Fitting a minibinder to a basic patch on an RNA-binding protein

Lysine and arginine pose a double problem for a binder: their charged tips need water or polar partners, while their long stems can pack against hydrophobic groups. This site, on an RNA-binding protein from Gammaproteobacteria, mixed both with nonpolar side chains and exposed backbone.

The target sequence: MEVIKTLRPGDSGTKKLTERYGDRLVCVRYRKDEAKKRRYTTIELIVDEGPVDQNKLYRLSPEERSLSVGVYIAKGDLATRKLVIEAGGVYDRLADLWRLPLGKVVKMGMVERLRQG

The starting minibinder, 93 residues long: SKAERDANYVLQFSLHEFDDKQIKVVKKVARAFEKGDEKKYKKYLKKFMKEVRKVADEHIKSEGERKQFVQEYKDLFENEEALRYFSKGILAQ

Predicted complex (target, then binder):
Amino acid sequence: MEVIKTLRPGDSGTKKLTERYGDRLVCVRYRKDEAKKRRYTTIELIVDEGPVDQNKLYRLSPEERSLSVGVYIAKGDLATRKLVIEAGGVYDRLADLWRLPLGKVVKMGMVERLRQG
Amino acid sequence: SKAERDANYVLQFSLHEFDDKQIKVVKKVARAFEKGDEKKYKKYLKKFMKEVRKVADEHIKSEGERKQFVQEYKDLFENEEALRYFSKGILAQ
């Protein structure tokens, strides 16, 4: 089914659906099916929620999880540094980066800290 | 071992937080320790602990975290096994 238009909660035309489904409503989509010559209005709902498991989101292979990567940590960021050291991170002073396996970086939610060096 | 892990924690922390001048001071402590030069060891350790407190005051806002930071270095220097691991590590830098 082809998506013609996507609306967010609060957009014009979503009031009744937002009232019905509340905070679980992610979006409303207008779709068409050329083979059937029909239009559809569909919604996406949150049916389960919880904290993010970063490893599952990135779907890393065993080889990818083992890659040594560099993570940036600012001076004085005690909490992040403690977590990285406890995870076995080694500071690369020349690069100003902490070396860790990519799988751990993903699991710890630190992908935005990745740098080349 | 616990001593090796504790030494590594303090080593990695030191390499990240301290500038080259401060690293040179702690290397003097380590060299004096390995030579058994008690007089130089006490002299340089006193100097280095001043640098530890300076970094704590400059980079750490929480009083409790500052005290814990300083205490981790004190604990290192009071544990001879951990100090041997730390000394070897810092002098390899």
């Amino acid at each position: 089914m082809e998506v013609i238009k996507t609306l967010r909660p609060g957009d014009s035309g979503t009031k009744k659906l937002t009232e019905r489904y509340g905070d679980r409503l992610v979006c409303v989509r207008y779709r068409k099916d050329e083979a059937k010559k029909r239009r559809y209005t569909t919604i996406e709902l949150i049916v389960d929620e919880g904290p993010v498991d970063q490893n599952k989101l990135y779907r890393l292979s065993p080889e990818e999880r083992s890659l040594s990567v560099g993570v940036y940590i600012a001076k004085g960021d005690l909490a992040t540094r403690k977590l990285v050291i406890e995870a076995g991170g080694v500071y690369d002073r020349l690069a100003d980066l902490w070396r860790l396996p990519l799988g751990k970086v993903v699991k710890m939610g630190m992908v935005e800290r990745l740098r080349q060096g | 071992s616990k001593a090796e892990r504790d030494a590594n924690y303090v080593l990695q922390f030191s390499l990240h937080e301290f500038d080259d001048k401060q690293i040179k001071v702690v290397k003097k402590v380590a060299r004096a320790f390995e030579k058994g030069d008690e007089k130089k060891y006490k002299k340089y350790l006193k100097k280095f602990m001043k640098e530890v407190r300076k970094v704590a005051d400059e980079h750490i806002k929480s009083e409790g975290e500052r005290k814990q930071f300083v205490q981790e270095y004190k604990d290192l220097f009071e544990n001879e096994e951990a100090l041997r691991y730390f000394s070897k590590g810092i002098l390899a830098q």

All structures and binding effects described here were predicted by a model, and none was measured in an experiment. Each variant was made from, and compared with, the best design up to that point, called the parent.

I'd call the first swap, E17Q, a big winner for predicted binding. In the binder's first helix, Glu17 had formed a salt bridge with target Arg81 and a hydrogen bond to the backbone of target Gly76. Gln17 instead hydrogen-bonded to Arg81 and lay against target Lys75. A neutral amide apparently fitted here better than a carboxylate, despite the positive surroundings. This variant became the parent.

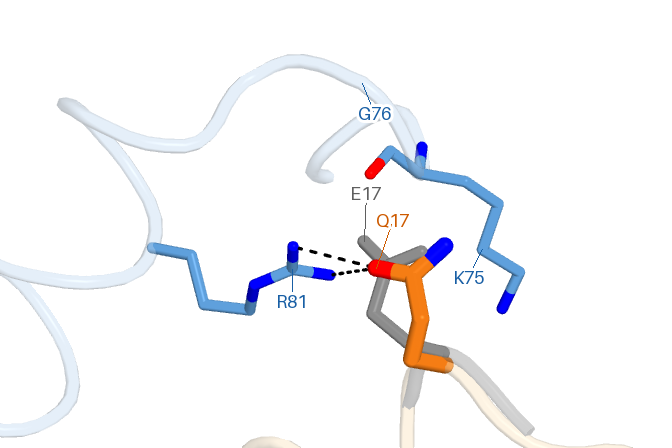
E17Q is shown with the old side chain in gray, the new one in orange, and target Lys75, Gly76 and Arg81 in blue. Throughout, dashed lines are the polar contacts of just the one model drawn; the description keeps to bonds found in a majority of the models.

Upon D20K, the complex was predicted to form less readily. Asp20, in the binder's second helix, had made a salt bridge with target Arg93, which Lys20 only grazed. Replacing an attractive pair with like charges probably explained the loss, and the parent was kept.

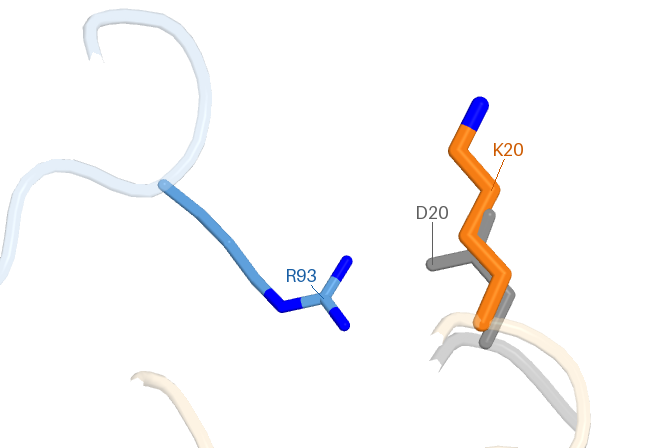
D20K is shown beside target Arg93.

Summary for H16I: a large predicted setback. His16, in the binder's first helix, had nestled among target Ile73, Lys75, Arg81, Tyr91 and Trp98, hydrogen-bonding to Arg81 and the Ile73 backbone. The variant could not be placed reliably on the target and was dropped. Isoleucine has neither a flat ring nor polar side-chain atoms, both of which this pocket may have needed.

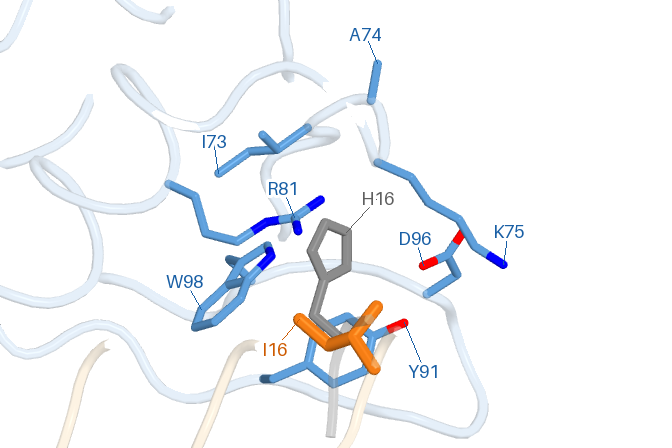
H16I is shown among target Ile73, Lys75, Arg81, Tyr91 and Trp98.

I'd call Y9D with D20S a loser for predicted binding. Tyr9, in the binder's first helix, had rested on target Lys82 and Ile85, whereas Asp9 reached only Ile85. Binder Ser20 could not sustain the salt bridge to target Arg93. Either loss could have mattered, and neither swap was kept.

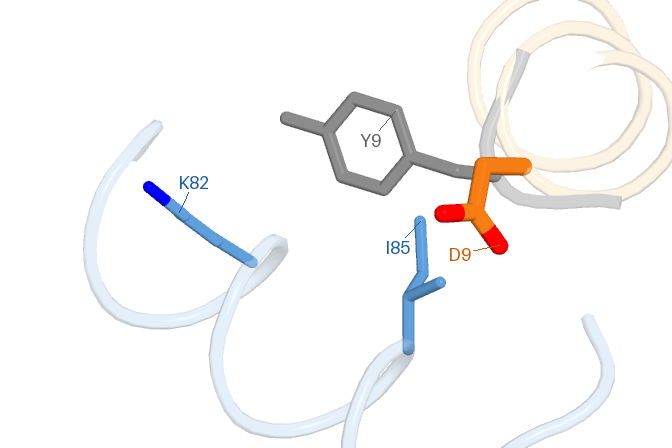
Y9D is shown with target Lys82 and Ile85.

Upon L15G, the modelled complex formed far less readily, so the parent stayed. Leucine and glycine at this binder position made the same backbone hydrogen bond to target Arg93, leaving the result unexplained by contacts. Flexible glycine may have loosened the end of the first helix, right beside binder His16.

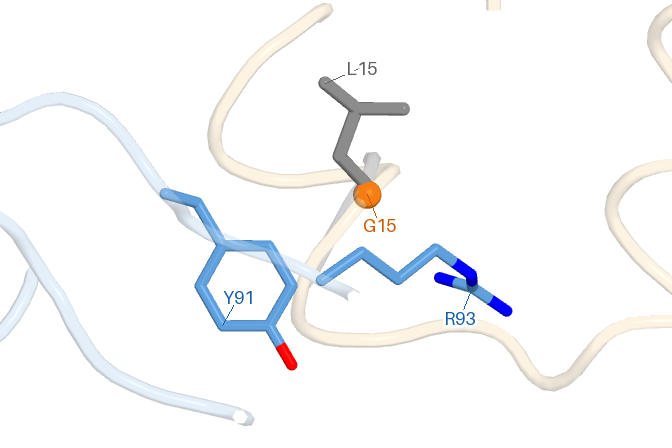
L15G is shown with target Tyr91 and Arg93.

Summary for I23E: a predicted setback. Ile23, in the binder's second helix, had only brushed target Arg93, and Glu23 formed a salt bridge with it. However, the backbones of binder Leu15 and Phe18 lost their hydrogen bonds to that arginine. The added charge may have drawn Arg93 out of a better arrangement. The swap was discarded.

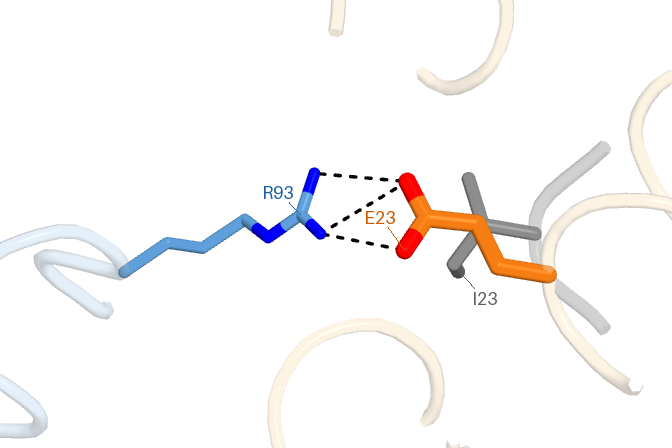
I23E is shown beside target Arg93.

I'd call Q12K neutral for predicted binding. In the binder's first helix, Lys12 lay against target Ile85 and Trp98 as Gln12 had, while its hydrogen bond moved from the backbone of target Tyr91 to that of Gly89. This looked like an even trade between long, polar-tipped side chains, and the parent was unchanged.

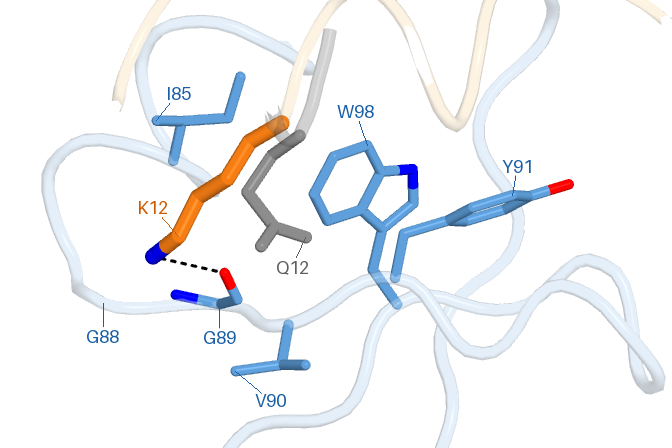
Q12K is shown with target Ile85, Gly89, Tyr91 and Trp98.

Upon Q12A with I60L, the complex was predicted to form about as readily. Binder Ala12 still touched target Ile85 and Trp98 but gave up the hydrogen bond to Tyr91. In a binder loop, Leu60 kept the contact Ile60 had with target Leu78 and added Gly76. The effects may have been small or may have cancelled, and neither swap was carried forward.

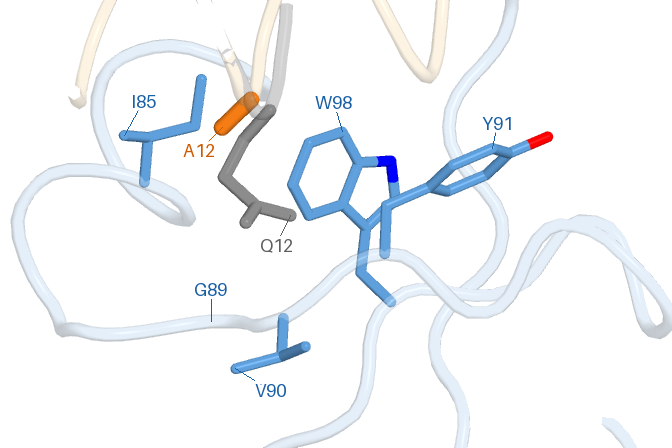
Q12A is shown with target Ile85, Tyr91 and Trp98.

Summary for Y73F: a predicted improvement. This position in the binder's fourth helix had no lasting contact with the target before or after. Elsewhere, binder His59 settled against target Gly76 and Leu78, while binder Phe13 left Leu78. Removing the hydroxyl may have changed how the binder's helices packed together, an indirect effect that the contacts could not establish. This variant, carrying E17Q and Y73F, became the parent.

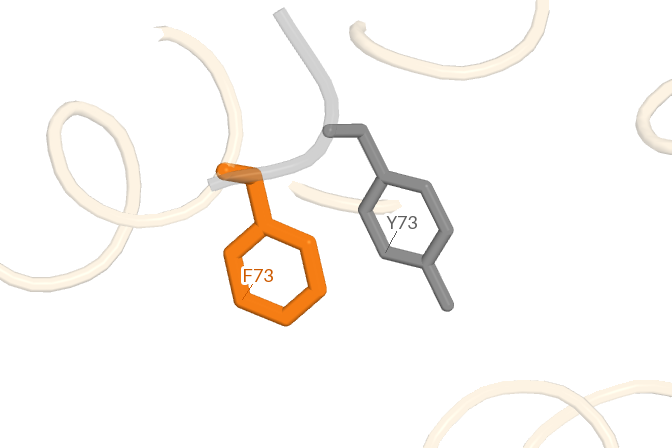
Y73F is shown with no target residue near enough to be drawn.

I'd call F13H with Q17M a heavy loser for predicted binding. In the binder's first helix, Phe13 had leaned on target Arg81 while Gln17 hydrogen-bonded to it. The variant had no dependable bound arrangement and was dropped. It made a packing residue more polar and a hydrogen-bonding residue nonpolar, and either could have done the damage.

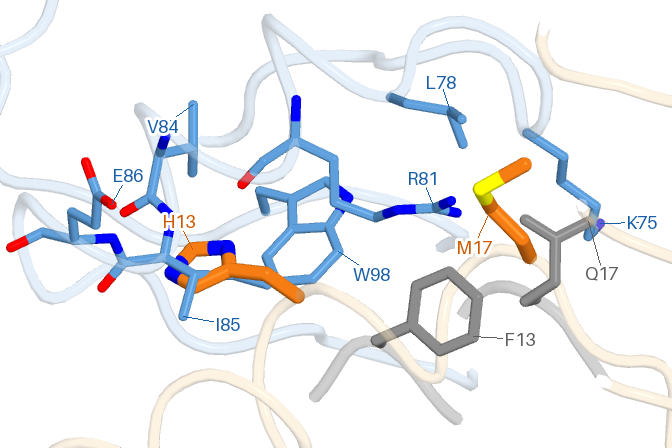
F13H and Q17M are shown laid onto the parent's pose, near target Lys75, Leu78, Arg81 and Ile85.

Upon H16N, the modelled complex formed far less readily. Binder Asn16 still hydrogen-bonded to target Arg81 and touched Tyr91 and Trp98, but it lost histidine's bond to the target Ile73 backbone and its packing against Ile73, Lys75 and Arg81. Binder Gln17 also lost its bond to Arg81. Taken with H16I, this suggested that the pocket needed shape and polarity together. His16 stayed.

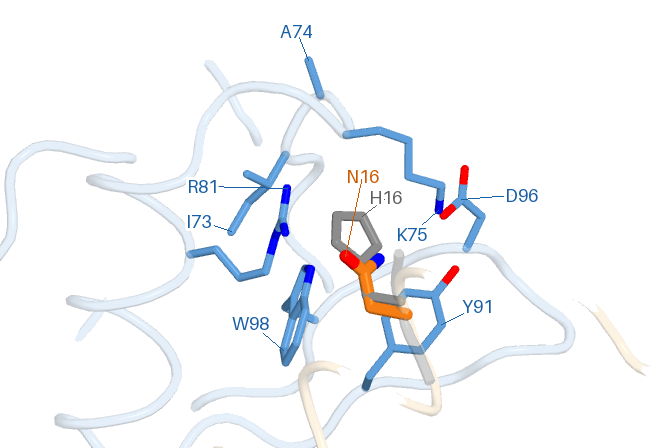
H16N is shown among target Ile73, Lys75, Arg81, Tyr91 and Trp98.

Summary for N8S: a predicted setback. Asn8, in the binder's first helix, had made only glancing contact with target Ile85, and Ser8 made none that persisted. So small a difference offered no clear explanation, and the parent was kept.

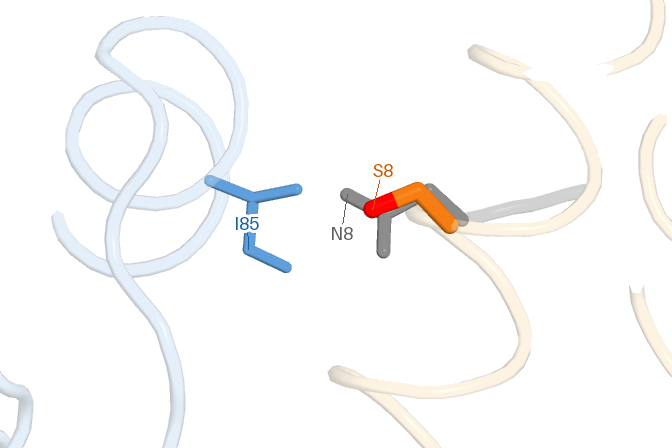
N8S is shown near target Ile85.

I'd call Q12A with F69L a loser for predicted binding. Binder Ala12 lost the hydrogen bond to the target Tyr91 backbone and a contact with Val90. In the binder's fourth helix, Phe69 had skimmed target Leu78, whereas Leu69 made no consistent contact. Since Q12A had been tolerated alongside I60L, suspicion fell on F69L, but the parent and companion swap both differed, so the cause stayed open. The pair was discarded.

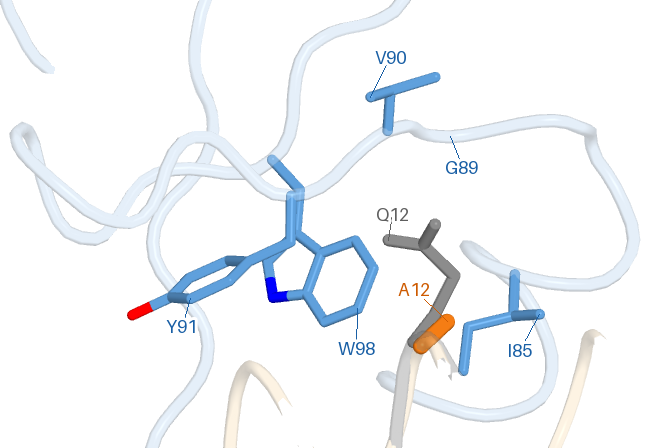
Q12A is shown with target Ile85, Val90, Tyr91 and Trp98.

Upon E72Y, the complex was predicted to form about as readily. Glu72, in the binder's fourth helix, had made a salt bridge with target Lys82, and Tyr72 found no stable partner on the target. The bridge may have barely repaid the cost of taking its charges out of water. The parent remained.

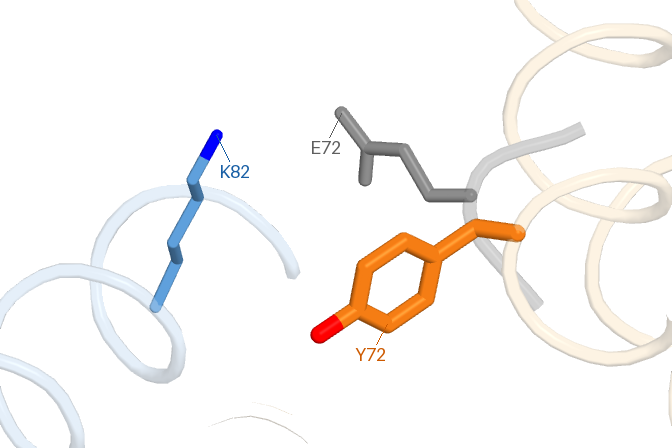
E72Y is shown near target Lys82.

Summary for F13Y with D19S: a predicted setback. Binder Tyr13 kept the packing against target Arg81 and added a hydrogen bond to it, while Ser19, in a binder loop, stayed at the fringe of target Arg93 as Asp19 had. Binder His59 lost target Gly76 and Leu78, though binder Glu65 picked up Leu78. The extra hydrogen bond did not bring a net gain, but neither swap could be blamed alone, and both were dropped.

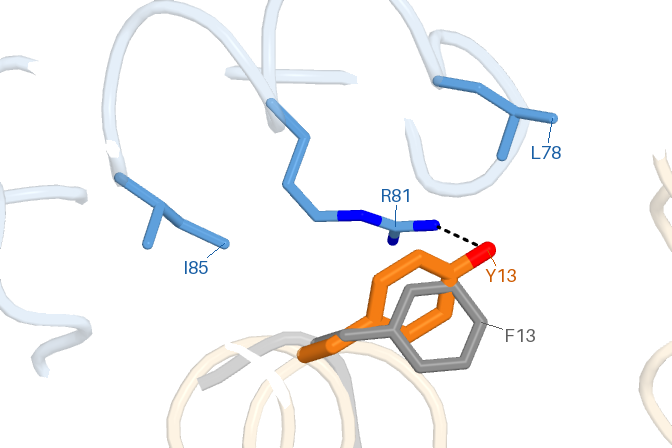
F13Y is shown with target Leu78, Arg81 and Ile85.

I'd call F13M with I23L a winner for predicted binding. Binder Met13 lay against target Arg81 as Phe13 had, and binder Leu23 packed against target Arg93, which Ile23 had scarcely reached. Binder Gln17 gained a hydrogen bond to the target Lys75 backbone, and binder His59 shifted from Gly76 and Leu78 to Lys75. Nonpolar contact may have supported the arginines without competing for their polar partners, although neither swap was tested alone. Both were kept.

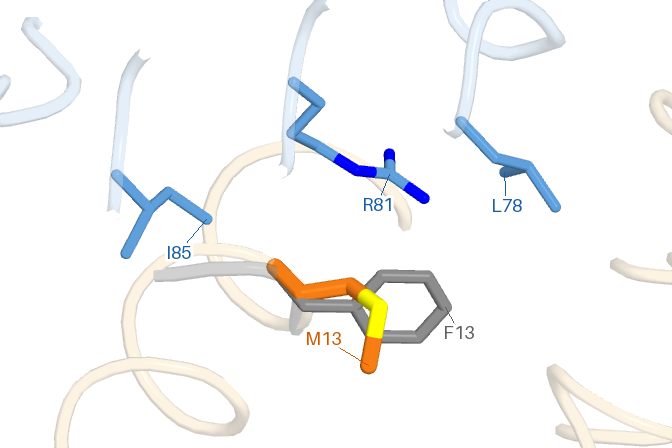
F13M is shown with target Leu78, Arg81 and Ile85.

That last variant, carrying F13M, E17Q, I23L and Y73F, was the best overall. It had a confidently modelled interface and was predicted to bind far better than the starting design.

Its sequence: SKAERDANYVLQMSLHQFDDKQLKVVKKVARAFEKGDEKKYKKYLKKFMKEVRKVADEHIKSEGERKQFVQEFKDLFENEEALRYFSKGILAQ

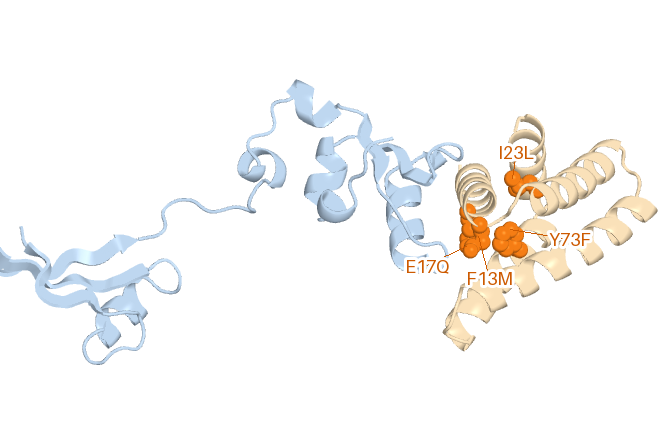
The final complex is shown with the target in pale blue, the binder in pale orange, and the side chains that differ from the start as orange spheres.

The predictions favored a binder anchored by its first helix, with His16 in the pocket lined by target Ile73, Tyr91 and Trp98, and Leu15 beside it. Target Arg81 was best served by a neutral amide at binder position 17 and, judging only from paired swaps, a nonpolar side chain at 13. Target Arg93 was best held by binder Asp20 and the backbones of Leu15 and Phe18, with Leu23 alongside in the best design. Away from the interface, phenylalanine beat tyrosine at binder position 73, while positions 12 and 72 allowed some variation.

The changes to avoid, according to the predictions, were trading the binder's His16 ring for a branched or smaller side chain, putting glycine at 15 or serine at 8, reversing the charge at 20, and adding a salt bridge from 23 at the expense of existing backbone hydrogen bonds.